A phenylalanine flanked by an arginine and a serine, in a loop rich in positive charge, is the most distinctive residue of this site on a phosphoesterase from Erysipelotrichales. The binder is a 65-residue minibinder that meets the site with two helices. All structures and binding outcomes here are computed, not measured.

Target sequence: MKIGIISDTHNVLRNDVLEELQTCDYILHAGDIMKEEILEKLKKTAPLIVVKGNNDYLMLNEEEYFTLAGYRFYMVHQIGEKKDVDFYIYGHSHRYECYIQNGVQYLNPGSCGRKRFSLPLTYIILILNPNGYEIIQKDVQ

Starting binder: SRRERRQEEAEEVIEVLDAALRKAEAALKRALKRKGVSKKGRKEILRAFRRAGVEIASLIRKAFQ

Predicted structure:
């Protein structure tokens, strides 16, 4: 199972990002989409799970729990309290982060939208298998 | 839409901030280096500087809502 994980697009969906997402089984968006147009485009590309960011006006849930390929996920825009899951997905800081804490894999894809404040543009490709997973950081531009 | 126009206006202001903060970051990095601040200390300060930029941009976006 191939999962595209993006965040903090802020009204920008780049073509090379979109092309990669077209090959994914699921898209996860950790919030700050802003335009409904971007949301609708992502929905047409692959099955989408999305949470509301602090700058979103769209009618979205603030957090999501879900299971993909037997792995348990929690997604929220801003990192907070620990959760008993396999993957903890968040955004907001525009900074790529990938670490394990107490058996939980924390992932922040960074921002793949607007380049700001000398932060690189990034996203994540997550490959799930029955006996493990692979995390691939993608750099944009 | 009016909302979309306001969002783009916010991004225009953030563009001005971003340009100013990139110049300030370069100057800060040079000043810290000239005063012998360790590489680890410089990275920590610049990380905080960049995070502050993201937080200020978030507030600007809210102000245009």

In the starting model, binder L17, D18 and L21 on helix 1 and V54 and A57 on helix 2 surround that phenylalanine, target F117. Helix 1 also meets target R114 and R116, while helix 2 runs past target H92 to R95 and on to target N54, N55 and H10.

Step 1, I14W, is predicted to render the binder less potent. The isoleucine on helix 1 rests against target R116, whereas the tryptophan variant has no reliable modelled placement. The indole may be too bulky to lie beside this loop. The starting design stays.

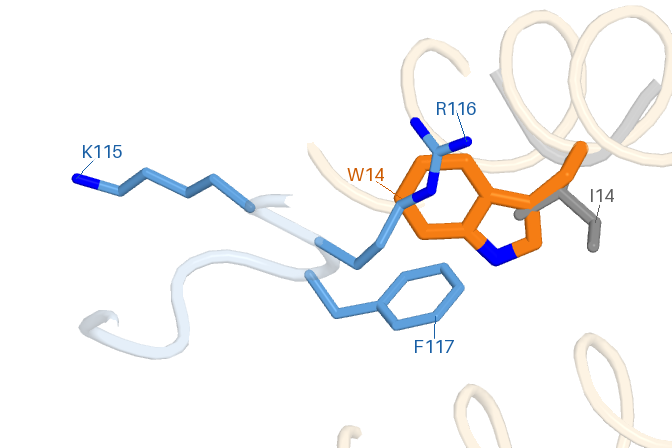
I14W laid onto the earlier design's pose near target K115, R116 and F117, with the old side chain gray, the new one orange and target residues blue. Each close-up shows one of several predicted models, with close polar atoms joined by dashes; some don't hold up in repeat predictions, and the text doesn't count them.

In step 2, L21Y improves predicted binding. Both the leucine and the tyrosine lie against target F117 from helix 1, so the partner is unchanged. A ring may offer the phenylalanine a better matched surface than a branched aliphatic chain does. L21Y is carried forward.

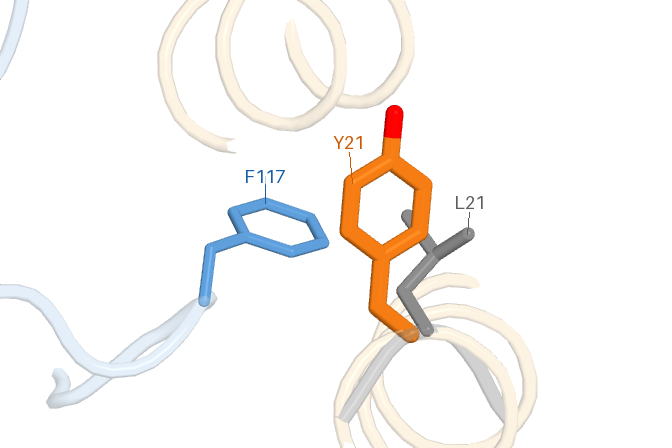
L21Y beside target F117.

Step 3, Y21H/R50Q, is expected to come out ahead of the best design so far. Histidine keeps a ring against target F117. On helix 2, glutamine retains the arginine's contact with target L119 and adds hydrogen bonds to target R95 and the F117 backbone; binder R61 also gains one to target H10. A neutral amide plausibly suits this basic neighbourhood better than arginine, though neither substitution is isolated. Both are kept.

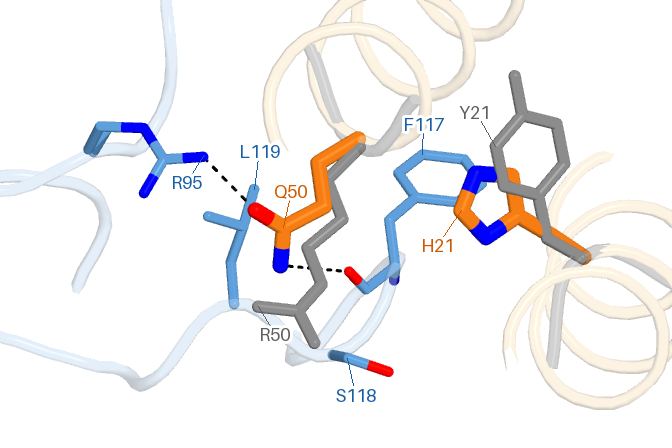
Y21H/R50Q with target R95, F117, S118 and L119.

Step 4, I14D/V54N, makes the binder far less potent in the prediction. Binder I14 lies against target R116, and V54 on helix 2 against target S93, H94 and F117. With both made polar, no dependable complex emerges. The cost of stripping water from polar groups at these contacts is a likely reason, but the loss cannot be divided between them. The pair is dropped.

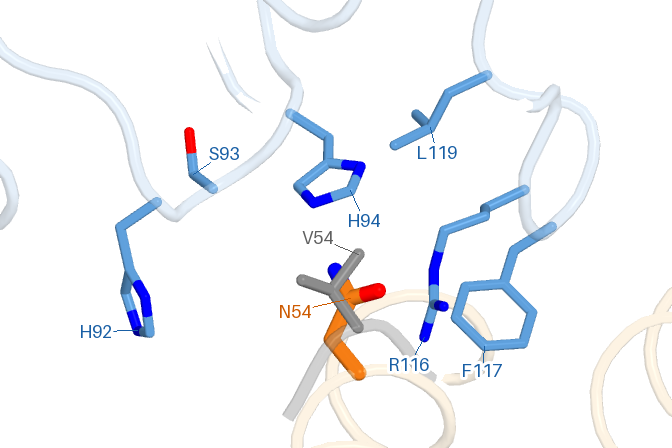
Binder V54N among target H92, S93, H94 and F117.

Introduced in step 5, Q7E/R61K impairs modelled binding and is set aside. Glutamate on helix 1 keeps the hydrogen bond to target N11 and the contact with M34, and adds a hydrogen bond to target Y57. Lysine on helix 2 bonds to target H10 as arginine does. The visible losses lie elsewhere and may explain the result: binder E8 loses its salt bridge to target R114, and binder E11 loses its packing against that arginine and its backbone hydrogen bond with target R116.

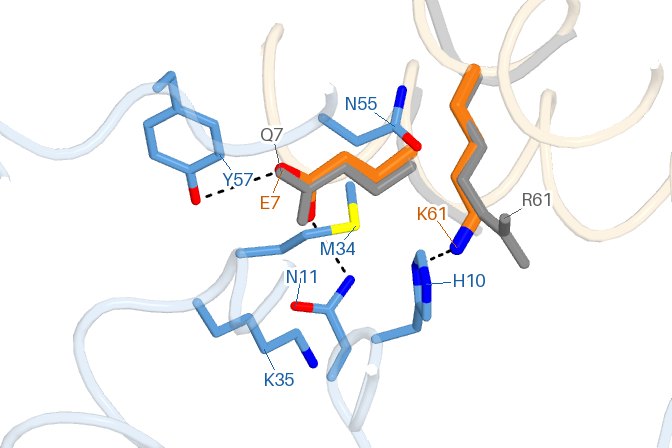
Q7E/R61K with target H10, N11, M34, N55 and Y57.

Step 6, R22N/K62L, is predicted to finish about level with the best design so far. On helix 1, asparagine turns a glancing contact with target S118 into a hydrogen bond. On helix 2, leucine only grazes target N54 and N55, where lysine rests against N54, and binder S58 loses a hydrogen bond to target N55. Gain and loss may cancel, and neither substitution is kept.

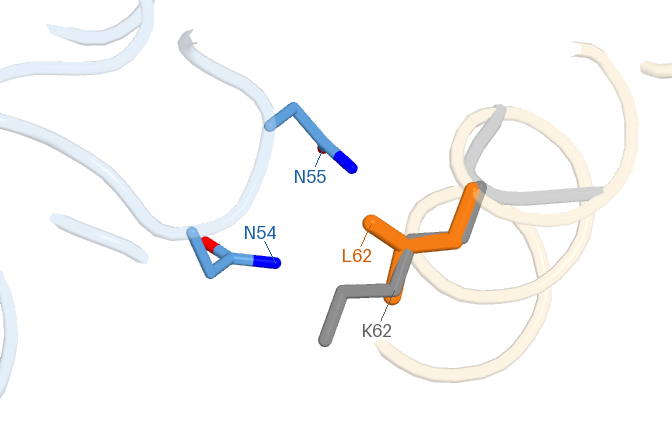
K62L beside target N54 and N55.

Step 7, D18E, leaves the binder with much lower predicted potency. Like aspartate, glutamate on helix 1 touches target R116 and F117 and bonds to the F117 backbone, and it adds a salt bridge to R116. However, hydrogen bonds disappear between binder E11 and target R116, binder E25 and target S118, and binder R61 and target H10. The extra methylene may shift how the binder sits. D18 stays.

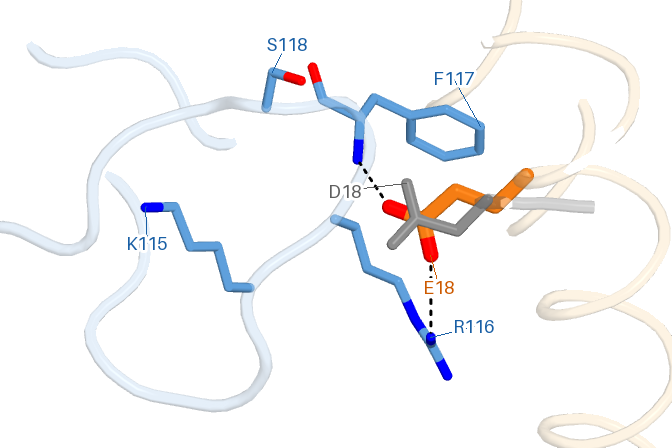
D18E with target K115, R116, F117 and S118.

In step 8, I14T/E55D severely impairs computed binding and is discarded. Beforehand, binder I14 leans on target R116, and E55 on helix 2 lies against target H92 and hydrogen bonds to it. Afterwards the binder cannot be placed with confidence. Threonine offers less nonpolar surface and aspartate has less reach, and either could matter.

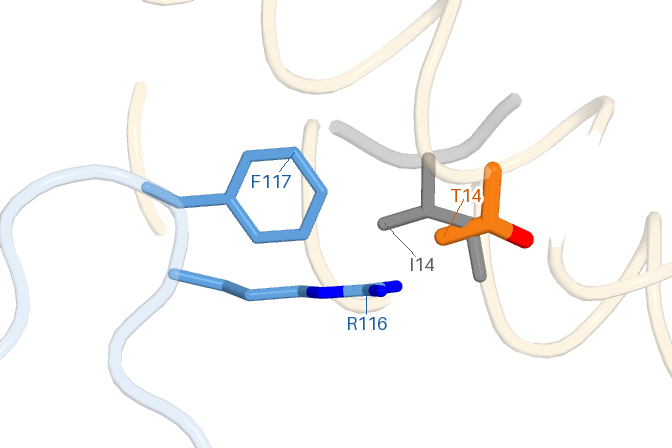
I14T beside target R116 and F117.

Step 9, G53R/R61F, is expected to fall far behind the best design so far. On helix 2, G53 sits at the edge of target F117, and R61 bonds to target H10 and rests against H10 and N55. The variant's position on the target is uncertain. Arginine may crowd the space that glycine leaves open, and phenylalanine cannot supply the hydrogen bond. Neither is kept.

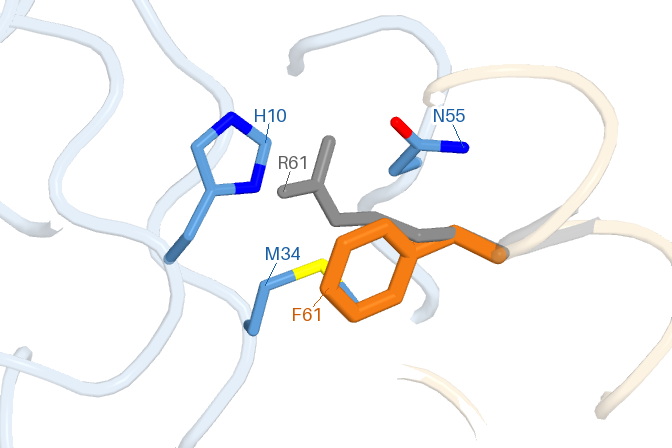
R61F laid onto the earlier design's pose, with target H10, M34 and N55.

Step 10, R61K alone, renders the modelled binder less potent. Lysine preserves the contacts with target H10 and N55, adds one with M34, and avoids the arginine's closeness to the like charge of target R116. Yet binder E11 loses its backbone hydrogen bond with target R116, as in step 5. This substitution could therefore account for that earlier loss, and the broad guanidinium group may help seat the neighbouring helix. R61 stays.

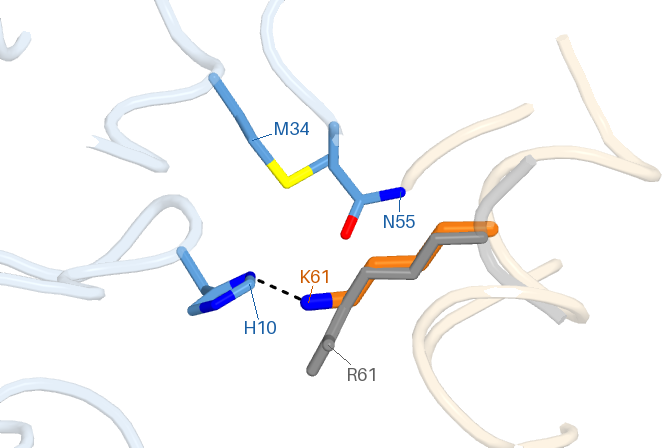
R61K with target H10, M34 and N55.

Introducing Q50V/V54F in step 11 greatly weakens predicted binding, and no trustworthy bound arrangement remains. Valine cannot make the glutamine's hydrogen bonds to target R95 and the F117 backbone. Phenylalanine may overfill the space that binder V54 occupies among target S93, H94 and F117. Either change to helix 2 could be responsible, and both are dropped.

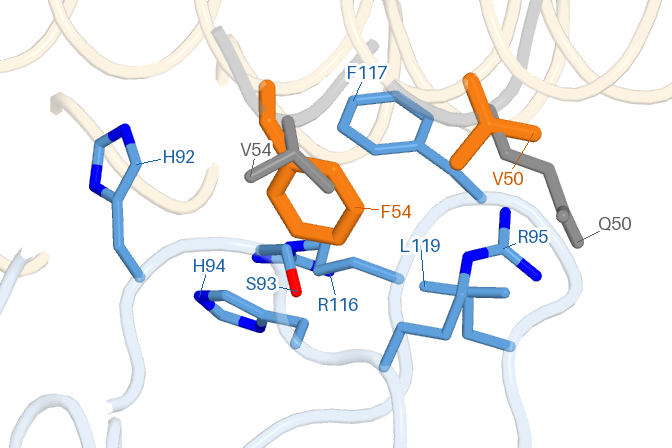
Q50V/V54F among target S93, H94, R95, F117 and L119.

Step 12, E8D/I14T, is computed to trail the best design so far and is not kept. The shorter acid on helix 1 gives up the salt bridge to target R114 and only brushes target K35, while threonine still meets target R116. Binder Q7, E11 and R61 lose hydrogen bonds, though Q50 gains one to the backbone of target S118. Because a complex is still modelled with T14, E55D probably contributes to the larger loss in step 8.

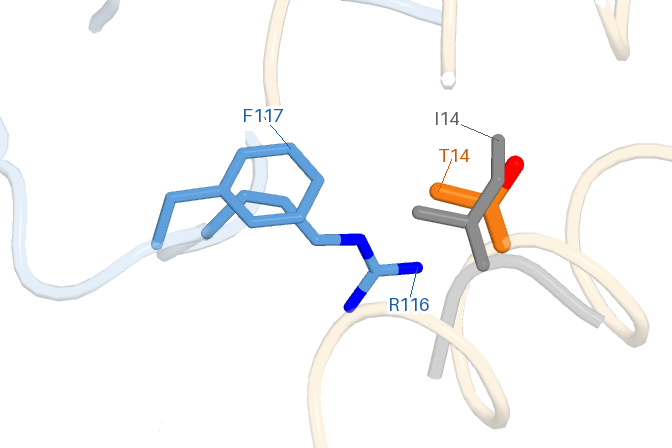
I14T with target R116 and F117.

Step 13, E11Y, is predicted to make the binder far less potent. This helix 1 glutamate forms salt bridges with target R114 and R116, along with a backbone hydrogen bond to R116. With tyrosine the model finds no convincing placement, probably because a bulky neutral ring cannot replace an acid that pairs with both arginines. E11 stays.

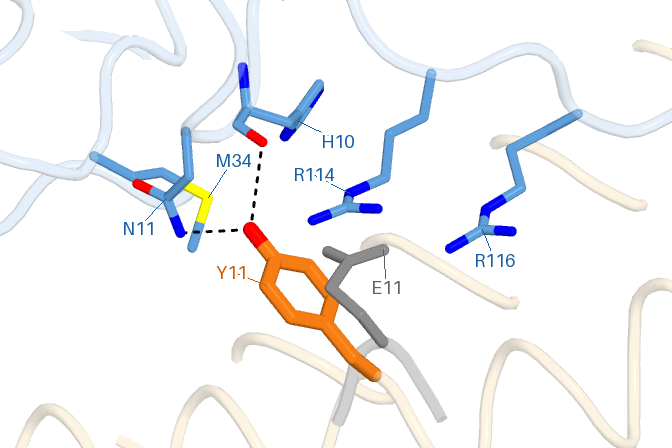
Binder E11Y with target H10, N11, M34, R114 and R116.

In step 14, G53A/S58D has essentially no effect on predicted binding. On helix 2, the alanine methyl makes fuller contact with target F117 than glycine does. Aspartate, like serine, bonds to target N54 and N55, but it brings a negative charge near target D32, and binder Q65 loses its bond to the target N55 backbone. The effects may offset each other, and the pair is not carried forward.

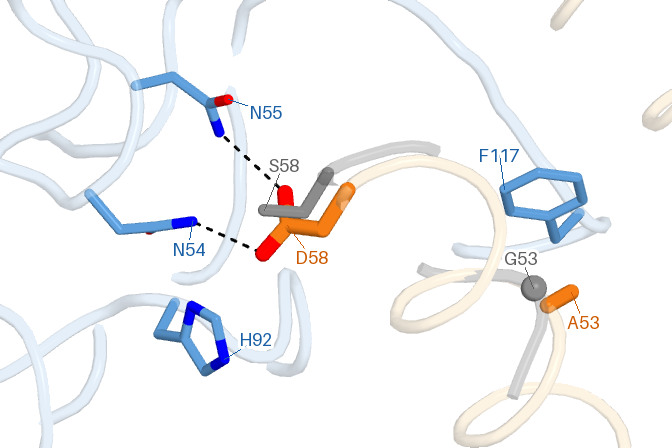
G53A/S58D with target N54, N55, H92 and F117.

Step 15, E25F/R51T, is expected to outperform the best design so far. Phenylalanine on helix 1 lies against target S118 in place of the glutamate's hydrogen bond. Threonine on helix 2 bonds to target R95, where arginine has no steady partner. Binder R47 gains a backbone hydrogen bond with target R95, and Q50 moves its backbone partner from target F117 to S118, while binder Q7 lets go of target N11 and V54 of F117. These mixed changes point to no single cause. Both substitutions are kept.

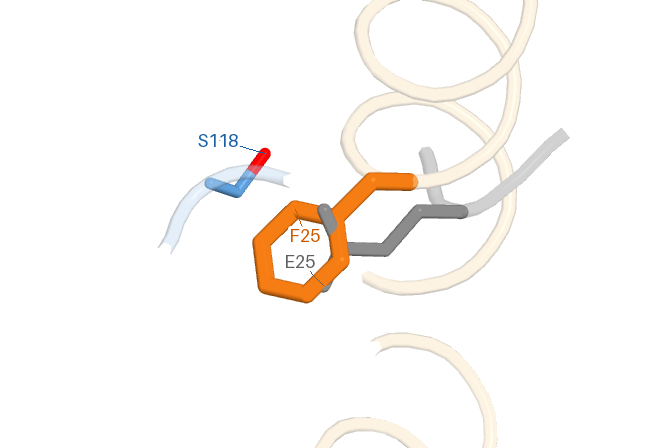
E25F beside target S118.

Step 16, D18K/G53A, renders the binder much less potent by prediction and is dropped. Binder D18 lies against target R116 and bonds to the F117 backbone, and G53 skims F117; the variant has no well-defined complex. Since G53A is tolerated in step 14, lysine is the likelier cause. Its side chain cannot accept a hydrogen bond, and it brings positive charge to an already basic loop.

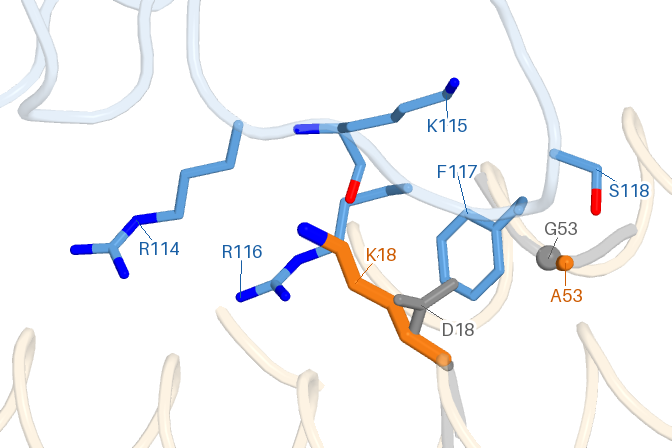
D18K/G53A laid onto the earlier design's pose, along target R114 to S118.

In step 17, E11W/G53R sharply impairs modelled binding. Tryptophan removes the acid that pairs with target R116, arginine puts a long chain where glycine just reaches target F117, and the bound geometry becomes uncertain. The result resembles steps 9 and 13, although G53R is not isolated in any of them. Neither substitution is kept.

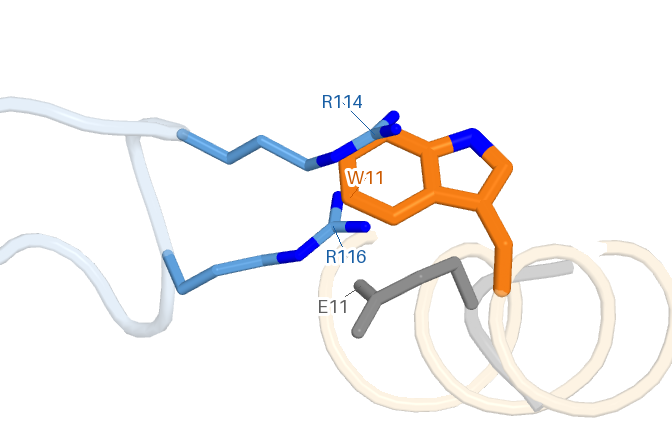
E11W laid onto the earlier design's pose, with target R114 and R116.

Step 18, D18E in the design that now carries F25 and T51, is predicted to land far behind the best design so far. Glutamate keeps the contact with target R116 and the bond to the F117 backbone, and also rests against F117. Binder E15 gains salt bridges to target R114 and R116, while S58 loses a backbone hydrogen bond with target N55. The contacts do not explain so large a loss, but its recurrence suggests that length matters here. D18 stays.

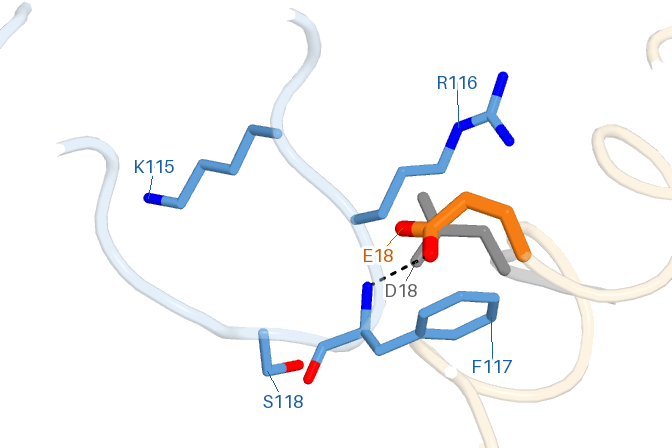
D18E near target K115, R116, F117 and S118.

Step 19, E15D/G53A, renders the binder more potent in the prediction. On helix 1, aspartate forms a salt bridge with target R116, which the glutamate scarcely reaches, and on helix 2 alanine again settles against target F117. Binder D18 regains its packing with F117, Q50 its bond to that residue's backbone, and Q7 its bond to target N11. Charge pairing and closer packing may both help, but their shares are unknown. Both are kept.

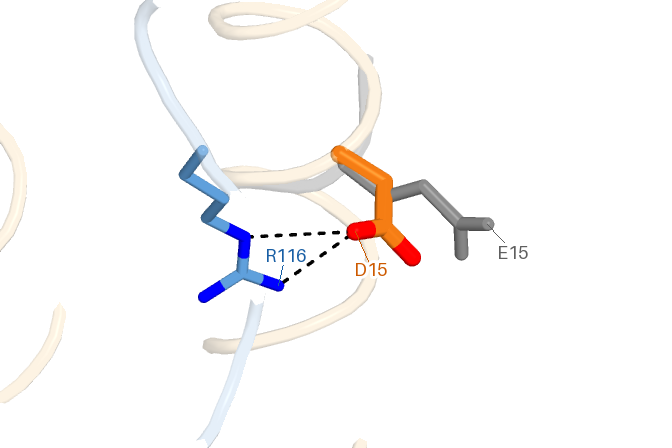
E15D beside target R116.

The best design overall carries E15D/L21H/E25F/R50Q/R51T/G53A. It is predicted to bind far better than the start, and its interface is modelled with confidence.

Its sequence: SRRERRQEEAEEVIDVLDAAHRKAFAALKRALKRKGVSKKGRKEILRAFQTAAVEIASLIRKAFQ

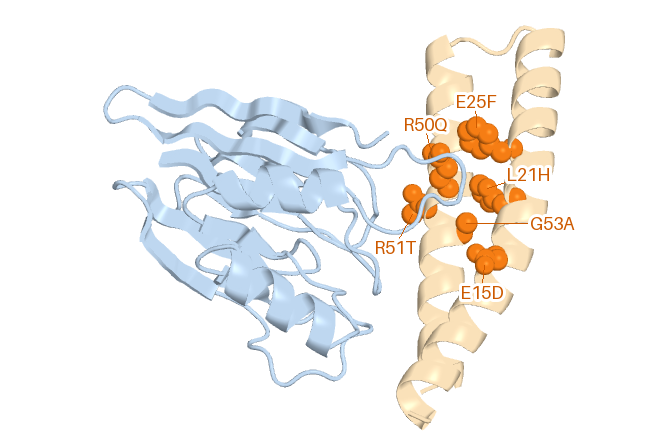
The whole final complex, with the target pale blue, the binder pale orange and the side chains that differ from the start as orange spheres.

The predictions favor a binder that meets target R114 and R116 with acids and fits closely around target F117. On helix 1, the clearest preferences are glutamate at 11 and aspartate at 18, supported by E8, D15 and an aliphatic I14. Around F117, the favored design has a ring at binder position 21 and modest nonpolar side chains in L17, A53, V54 and A57. Helix 2 supplies hydrogen bonds from Q50 to target R95 and the loop backbone, from E55 to target H92, from S58 to target N54 and N55, and from R61 to target H10. Neutral polar residues at binder positions 50 and 51 and phenylalanine at 25 accompany predicted gains, though, like D15 and A53, only in paired substitutions.

The predictions disfavor an aromatic residue at binder position 11, tryptophan at 14, a longer or positive side chain at 18, and lysine at 61. Paired substitutions also caution against polar residues at 14 and 54, bulk at 53 and 54, shorter acids at 8 and 55, and nonpolar replacements at 50 and 61. At 18 and 61, keeping the charge is not enough to keep the predicted affinity, so side-chain length and shape appear to matter as well.